User: The target is the TnpV protein: MKKQSEENMKEKNLSSDLFNDQVLTEYGIMAAEYLQANNPMTFEMKLMQGELMDYLLKKEAWAIEMEIETFKKLKKEVKEPTTINILESEQHNKNLLSQAKEITQEILLNSLPTRPMNLNQDPFST

The starting nanobody is: QVQLQESGGGLVQPGGSLRLSCAASGRTLSADKTSWFRQAPGKEREFVAVAIGANQLKFYADSVQGRFTVSRDDAKNTVYLQMNSLKPEDTAVYYCAINDNSRRSLLFQYWGQGTQVTVSS

Folding the sequences together gives this model.
């Protein structure tokens, strides 16, 4: 119990100490966890150099802006039906926001210095 | 197997234009997300543009918005990146990538080898 909990806390708290529960949000945490899992050497290098938190904050800020701009573009380009009620309008916006989040997550993860998960070699490692 | 081959890179003066092509073999592009990324020496890979699905909904990085246009020719199974008003900052290796929606993955599974774009006076 104690040992497993401490190990989980260490993995999470390496990332958590850096974002101290008030600095990083969902995109920043996602980036941290993905980078640590898929390129632990780079993660540890940035941590030891004191650069990791700045790096993650920039990725998070970029992702938040990307989501907002993506949502704005979706609203402009995906026409809402002209004869809808409030519930249909709310569902339409919810669908667009979900799409914006998915697109943003995809771009964020593929912009990290990691190998693609499978199928092709990462061109940046060859 | 799925293969992607970029072409159309080269040396161009600032203000010039290039059109990059990404020819796909081994799969049809019509339902996939197709994207362009770029990487300059000593820098991390950077998102450039994405075209999503059959309706080709398109998004661009702020740094290229209004200058670059992504498009697709389904008959040739090819994605294009039209780059106008090129700047020295656009110098990079450009990669195309595909996310096969049938895999329900956040990762782009297929990547090309890249094509060099150099913008220099």
């Amino acid at each position: 119990m104690k040992k497993q909990s401490e190990e989980n806390m260490k993995e999470k708290n390496l990332s958590s100490d850096l974002f101290n529960d008030q600095v990083l949000t969902e995109y920043g945490i996602m980036a941290a966890e993905y980078l640590q899992a898929n390129n632990p050497m780079t993660f540890e290098m940035k941590l030891m150099q004191g650069e990791l938190m700045d790096y993650l904050l920039k990725k998070e800020a970029w992702a938040i802006e990307m989501e907002i701009e993506t949502f704005k573009k979706l609203k402009k380009e995906v026409k809402e039906p002209t004869t809808i009620n409030i519930l249909e309008s709310e569902q339409h916006n919810k669908n667009l926001l979900s799409q914006a989040k998915e697109i943003t997550q995809e771009i964020l993860l593929n912009s990290l210095p990691t190998r693609p998960m499978n199928l092709n070699q990462d061109p940046f490692s060859t | 197997q799925v293969q992607l081959q970029e072409s159309g890179g080269g040396l161009v003066q600032p203000g010039g234009s290039l059109r990059l092509s990404c020819a796909a073999s081994g799969r049809t592009l019509s339902a996939d997300k197709t994207s362009w990324f770029r990487q300059a020496p000593g820098k991390e890979r950077e998102f450039v543009a994405v075209a999503i699905g059959a309706n080709q909904l398109k998004f661009y990085a702020d740094s290229v918005q209004g200058r670059f246009t992504v498009s697709r020719d389904d008959a040739k199974n090819t994605v294009y990146l039209q780059m106008n008003s090129l700047k020295p900052e656009d110098t990079a290796v450009y990669y195309c990538a595909i996310n096969d929606n049938s895999r329900r993955s956040l990762l782009f599974q297929y990547w090309g080898q890249g094509t060099q774009v150099t913008v220099s006076s």

Expert: All structures and outcomes here come from computational prediction, not from an assay.

User: Numbering each chain sequentially, binder Lys33 in CDR1 forms a salt bridge with target Glu106, and Asn99 in CDR3 hydrogen-bonds to it. Might p.Lys33His/p.Asn99His make a weaker binder?

Expert: Yes, it is predicted to be weaker, and its pose is uncertain. Mostly neutral histidine probably cannot replace the salt bridge, though either mutation could be responsible.

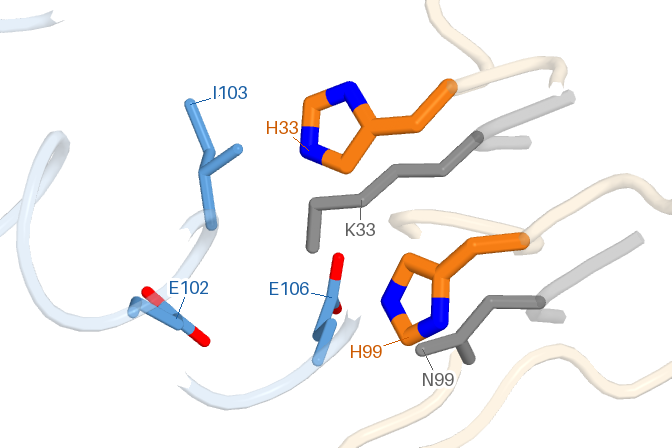
Mutations p.Lys33His/p.Asn99His near target Glu102, Ile103 and Glu106, with old side chains gray, new ones orange and target residues blue. These views use one predicted model apiece and draw its polar contacts as dashes; the text goes by what most predictions agree on, which may be fewer bonds.

User: Binder Phe108 in CDR3 rests against target Asn110 and makes a backbone hydrogen bond to it. True or false: p.Phe108Lys changes binding very little.

Expert: False; predicted binding deteriorates sharply, with no reliable pose. A flexible, charged chain may be a poor substitute for the ring's packing.

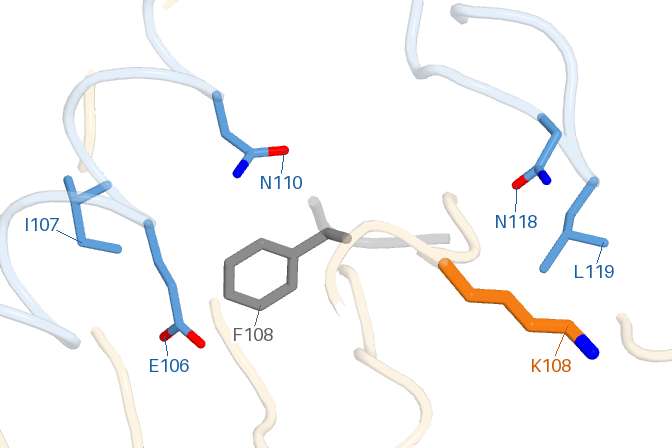
Mutation p.Phe108Lys, overlaid on the earlier pose, near target Glu106, Ile107 and Asn110.

User: Does p.Phe108His, with a different ring at that Asn110 contact, outperform the incumbent?

Expert: No; it is predicted to underperform. Its contacts are uncertain, but the loss is smaller than with lysine, so histidine may partly mimic phenylalanine.

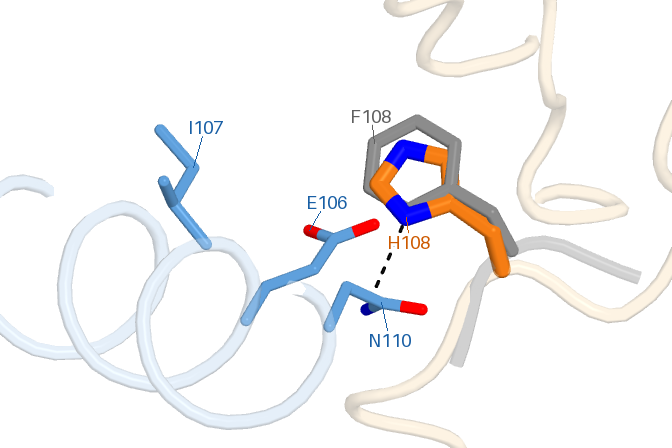
Mutation p.Phe108His near target Glu106, Ile107 and Asn110.

User: Binder Phe59 in CDR2 touches target Thr70, Lys73, Leu74 and Ile103, while binder Leu107 in CDR3 meets target Tyr34. Does p.Phe59Pro/p.Leu107Phe bring stronger binding?

Expert: No, modelled binding weakens greatly, and no dependable pose emerges. Proline removes a well-surrounded ring and constrains the backbone, a plausible cause that this pair does not isolate.

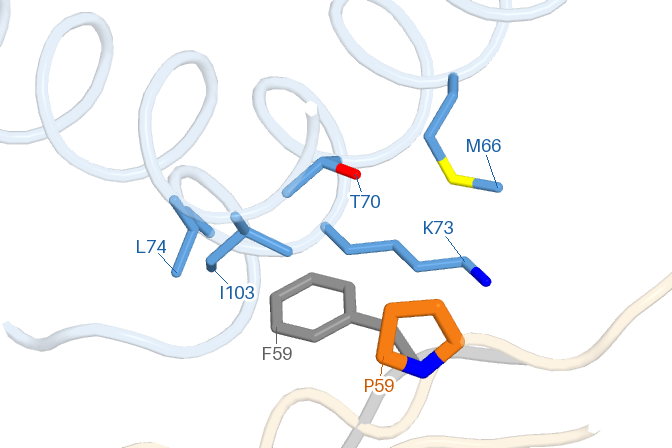
Mutation p.Phe59Pro near target Thr70, Lys73, Leu74 and Ile103.

User: Next to Phe59, binder Lys58 makes a backbone hydrogen bond to target Lys73. Could you tell me whether p.Lys58Met/p.Phe59His weakens the binder?

Expert: Yes, it is predicted to be much weaker and cannot be placed reliably. Histidine may be too polar for the patch around target Leu74, and losing the lysine could also matter.

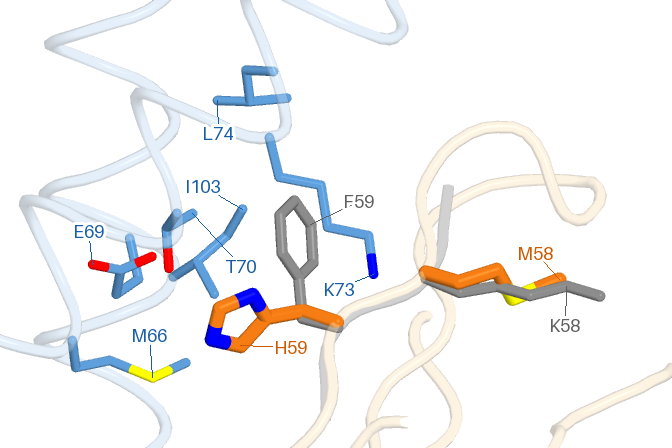
Mutations p.Lys58Met/p.Phe59His, overlaid on the earlier pose, near target Thr70, Lys73 and Leu74.

User: Binder Leu57 in CDR2 lies against target Leu74 and Glu77, and binder Leu107 against target Tyr34. True or false: p.Leu57Phe/p.Leu107Tyr makes little difference.

Expert: False; computed binding deteriorates. Tyr107 still meets Tyr34, but Phe57 keeps only Leu74, and binder Phe59 loses target Ile103. The bulkier rings may disturb the packing around them.

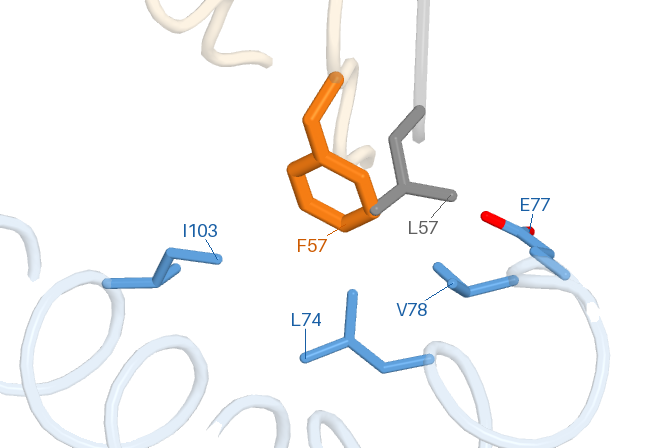
Mutation p.Leu57Phe near target Leu74, Glu77, Val78 and Ile103.

User: Binder Leu57 and Phe59 both touch target Leu74. Is it fair to say that p.Leu57Ile/p.Phe59Ser outperforms the incumbent?

Expert: No; it falls far short in the prediction, without a trustworthy pose. Serine is probably too small to replace the ring, although this design alone cannot separate the mutations.

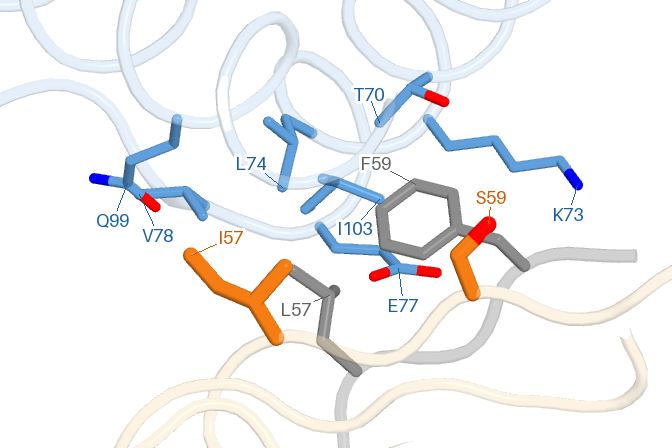
Mutations p.Leu57Ile/p.Phe59Ser near target Thr70, Lys73, Leu74, Glu77 and Ile103.

User: Does p.Leu57Asp, at the contact with target Leu74 and Glu77, strengthen binding?

Expert: No, predicted binding weakens greatly, and the pose is unresolved. Aspartate likely gives up nonpolar contact with Leu74 while repelling Glu77. The starting design remains the incumbent.

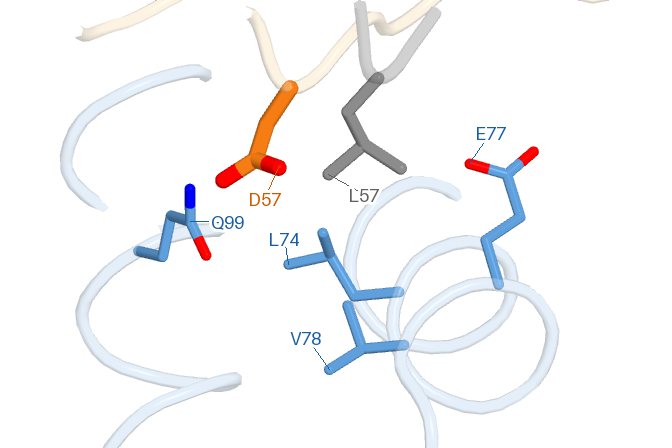
Mutation p.Leu57Asp near target Leu74, Glu77 and Val78.

User: In the binder's CDR2, Ile52 touches target Ile103, and Ala54 has no consistent target contact. I wonder whether p.Ile52Val/p.Ala54Pro gives a weaker binder.

Expert: Not weaker; predicted stronger, in fact, so it becomes the incumbent. Val52 keeps Ile103, and Pro54 finds no regular partner. Elsewhere, binder Arg45 gains target Pro116, and binder Leu107 gains target Leu109. Proline may stiffen the loop, or valine may ease the fit, but neither can be credited alone.

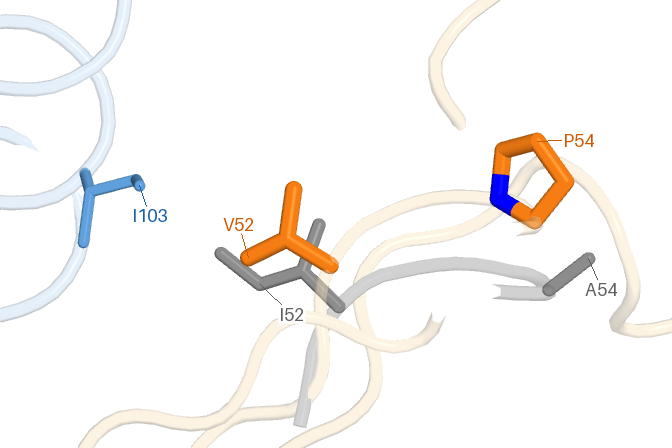
Mutations p.Ile52Val/p.Ala54Pro with target Ile103.

User: In this incumbent, binder Leu57 touches only target Glu77. True or false: p.Leu57Ile changes binding very little.

Expert: False; predicted binding improves, and the mutation is carried forward. Ile57 reaches target Lys73 and Leu74 as well as Glu77, so branching nearer the backbone seems to suit this helix. That suggests serine drove the loss in p.Leu57Ile/p.Phe59Ser, though the background differed.

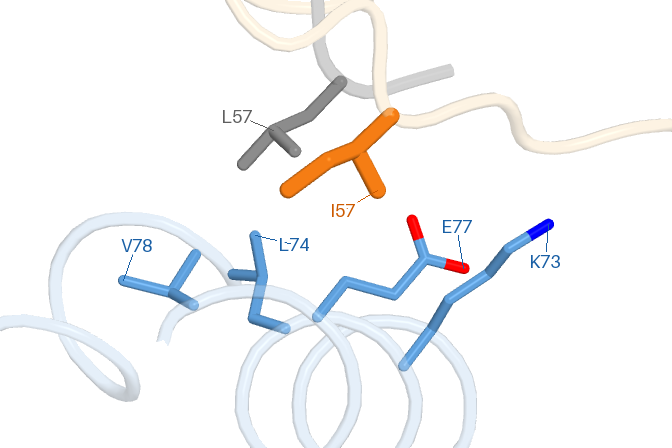
Mutation p.Leu57Ile near target Lys73, Leu74, Glu77 and Val78.

User: Binder Phe108 now lacks a persistent target contact. Is it correct that p.Phe108Val outperforms the incumbent?

Expert: No; it is predicted to underperform by a wide margin. Val108 also lacks a partner, and binder Leu106 loses its contact with target Glu106. The ring may support the shape of CDR3 even when it is not holding the target.

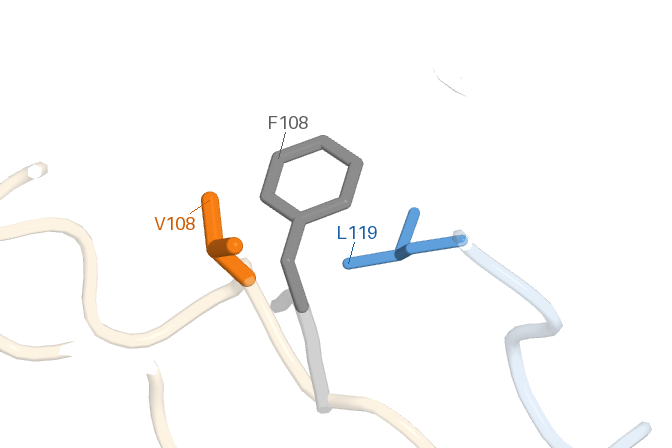
Mutation p.Phe108Val with target Leu119.

User: Binder Phe59 now sits among target Met66, Thr70, Lys73 and Leu74. Does p.Phe59Ala produce stronger binding?

Expert: No, computed binding drops steeply, leaving no credible pose. This single mutation isolates position 59: a methyl group presumably cannot cover the surface that the ring does.

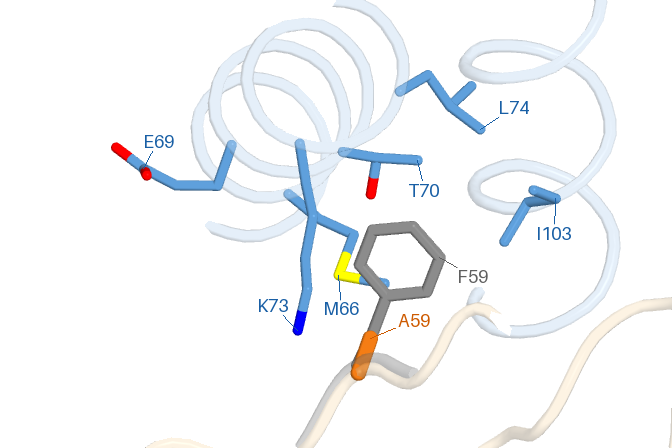
Mutation p.Phe59Ala, overlaid on the earlier pose, near target Met66, Thr70, Lys73 and Leu74.

User: Binder Leu107 nestles against target Tyr34, Leu109 and Met117, while binder Phe108 has no stable partner. Would p.Leu107Ser/p.Phe108Leu make a weaker binder?

Expert: Yes, weaker in the prediction. Neither new residue holds the target consistently, the pose shifts, and binder framework Phe47 picks up target Trp62. Losing leucine's hydrophobic contacts probably hurts, as may losing the ring.

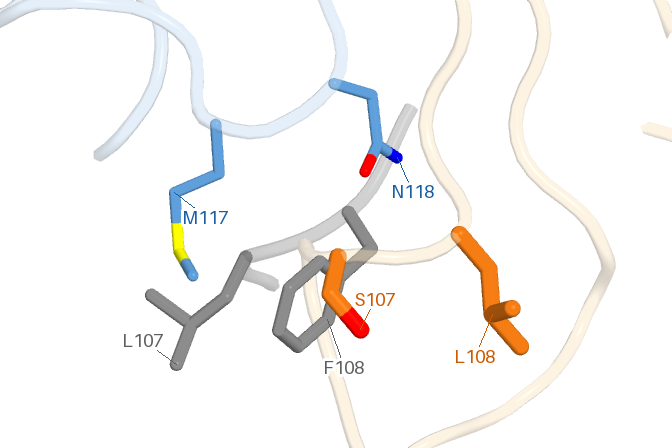
Mutations p.Leu107Ser/p.Phe108Leu, with the old binder overlaid on the new pose, near target Met117 and Asn118.

User: True or false: p.Phe108Glu, replacing that same unpartnered ring, leaves binding about the same.

Expert: False; modelled binding deteriorates severely. Glu108 gains a backbone hydrogen bond to target Asn118, and binder Gln109 a hydrogen bond to target Asn110. These gains do not explain the loss, which may again reflect the ring's role in shaping the loop.

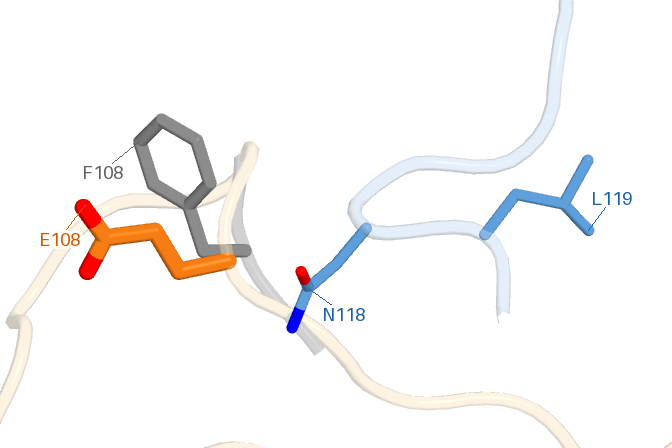
Mutation p.Phe108Glu near target Asn118 and Leu119.

User: Would you say p.Leu107Phe, at the contact with target Tyr34, Leu109 and Met117, outperforms the incumbent?

Expert: No; it is expected to underperform. Phe107 retains only Leu109, suggesting that a rigid ring fits this hydrophobic patch less well than leucine.

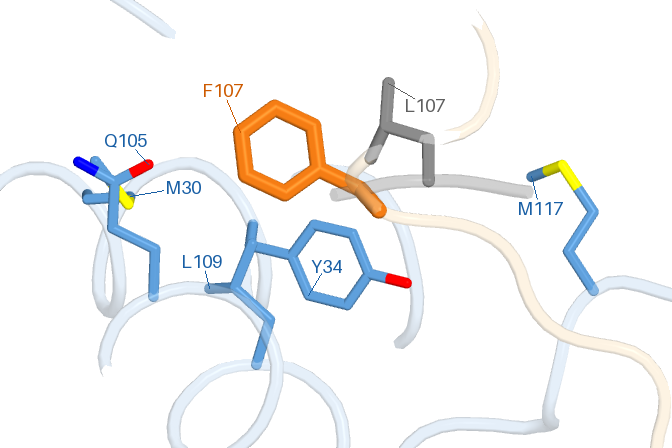
Mutation p.Leu107Phe near target Tyr34, Leu109 and Met117.

User: Binder Asn99 hydrogen-bonds to target Glu106. Does p.Asn99Lys bring about stronger binding?

Expert: Yes, stronger binding is predicted, and this design becomes the incumbent. Lys99 lies against Glu106 and forms a salt bridge with it, as binder Lys33 does. Its reach and positive charge likely suit the carboxylate better than a short, neutral amide.

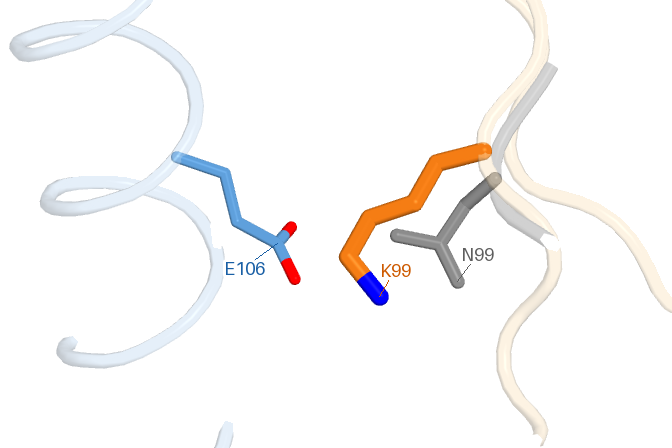
Mutation p.Asn99Lys with target Glu106.

User: Which design is best overall?

Expert: The one carrying p.Ile52Val/p.Ala54Pro/p.Leu57Ile/p.Asn99Lys, which has a confidently modelled interface and is predicted to bind far better than the start. Its sequence is: QVQLQESGGGLVQPGGSLRLSCAASGRTLSADKTSWFRQAPGKEREFVAVAVGPNQIKFYADSVQGRFTVSRDDAKNTVYLQMNSLKPEDTAVYYCAIKDNSRRSLLFQYWGQGTQVTVSS

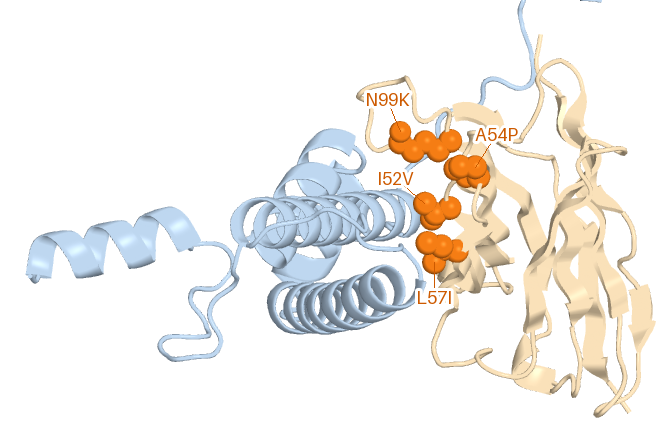
The final complex, with the target pale blue, the binder pale orange and side chains that differ from the start as orange spheres.

User: What does this target want from a binder?

Expert: The predictions favor positive charge beside target Glu106, supplied by binder Lys33 and Lys99, together with closely fitted hydrophobic side chains. In CDR2, that means phenylalanine at 59 and isoleucine at 57 against the target helix bearing Lys73 and Leu74, with binder Val52 and Pro54 favored as a pair. In CDR3, it means leucine at 107 against target Tyr34 and Met117, and phenylalanine at 108, which in the final model touches target Glu106, Ile107 and Asn110.

Other modelled contacts are untested by mutation. Binder Leu106 lies along target Gln105, Glu106 and Leu109. In the binder's framework, Glu44 pairs with target Lys59, Arg45 hydrogen-bonds to the target backbone, Phe47 covers target Met66 and Ile107, and Phe37 and Trp111 meet target Asn110.

The predictions argue against replacing the binder's phenylalanine at 59 or 108, placing an acid at 57, or enlarging 107 to an aromatic ring. Histidines at 33 and 99, phenylalanine at 57 and serine at 107 also look unfavorable, though only paired mutations support that.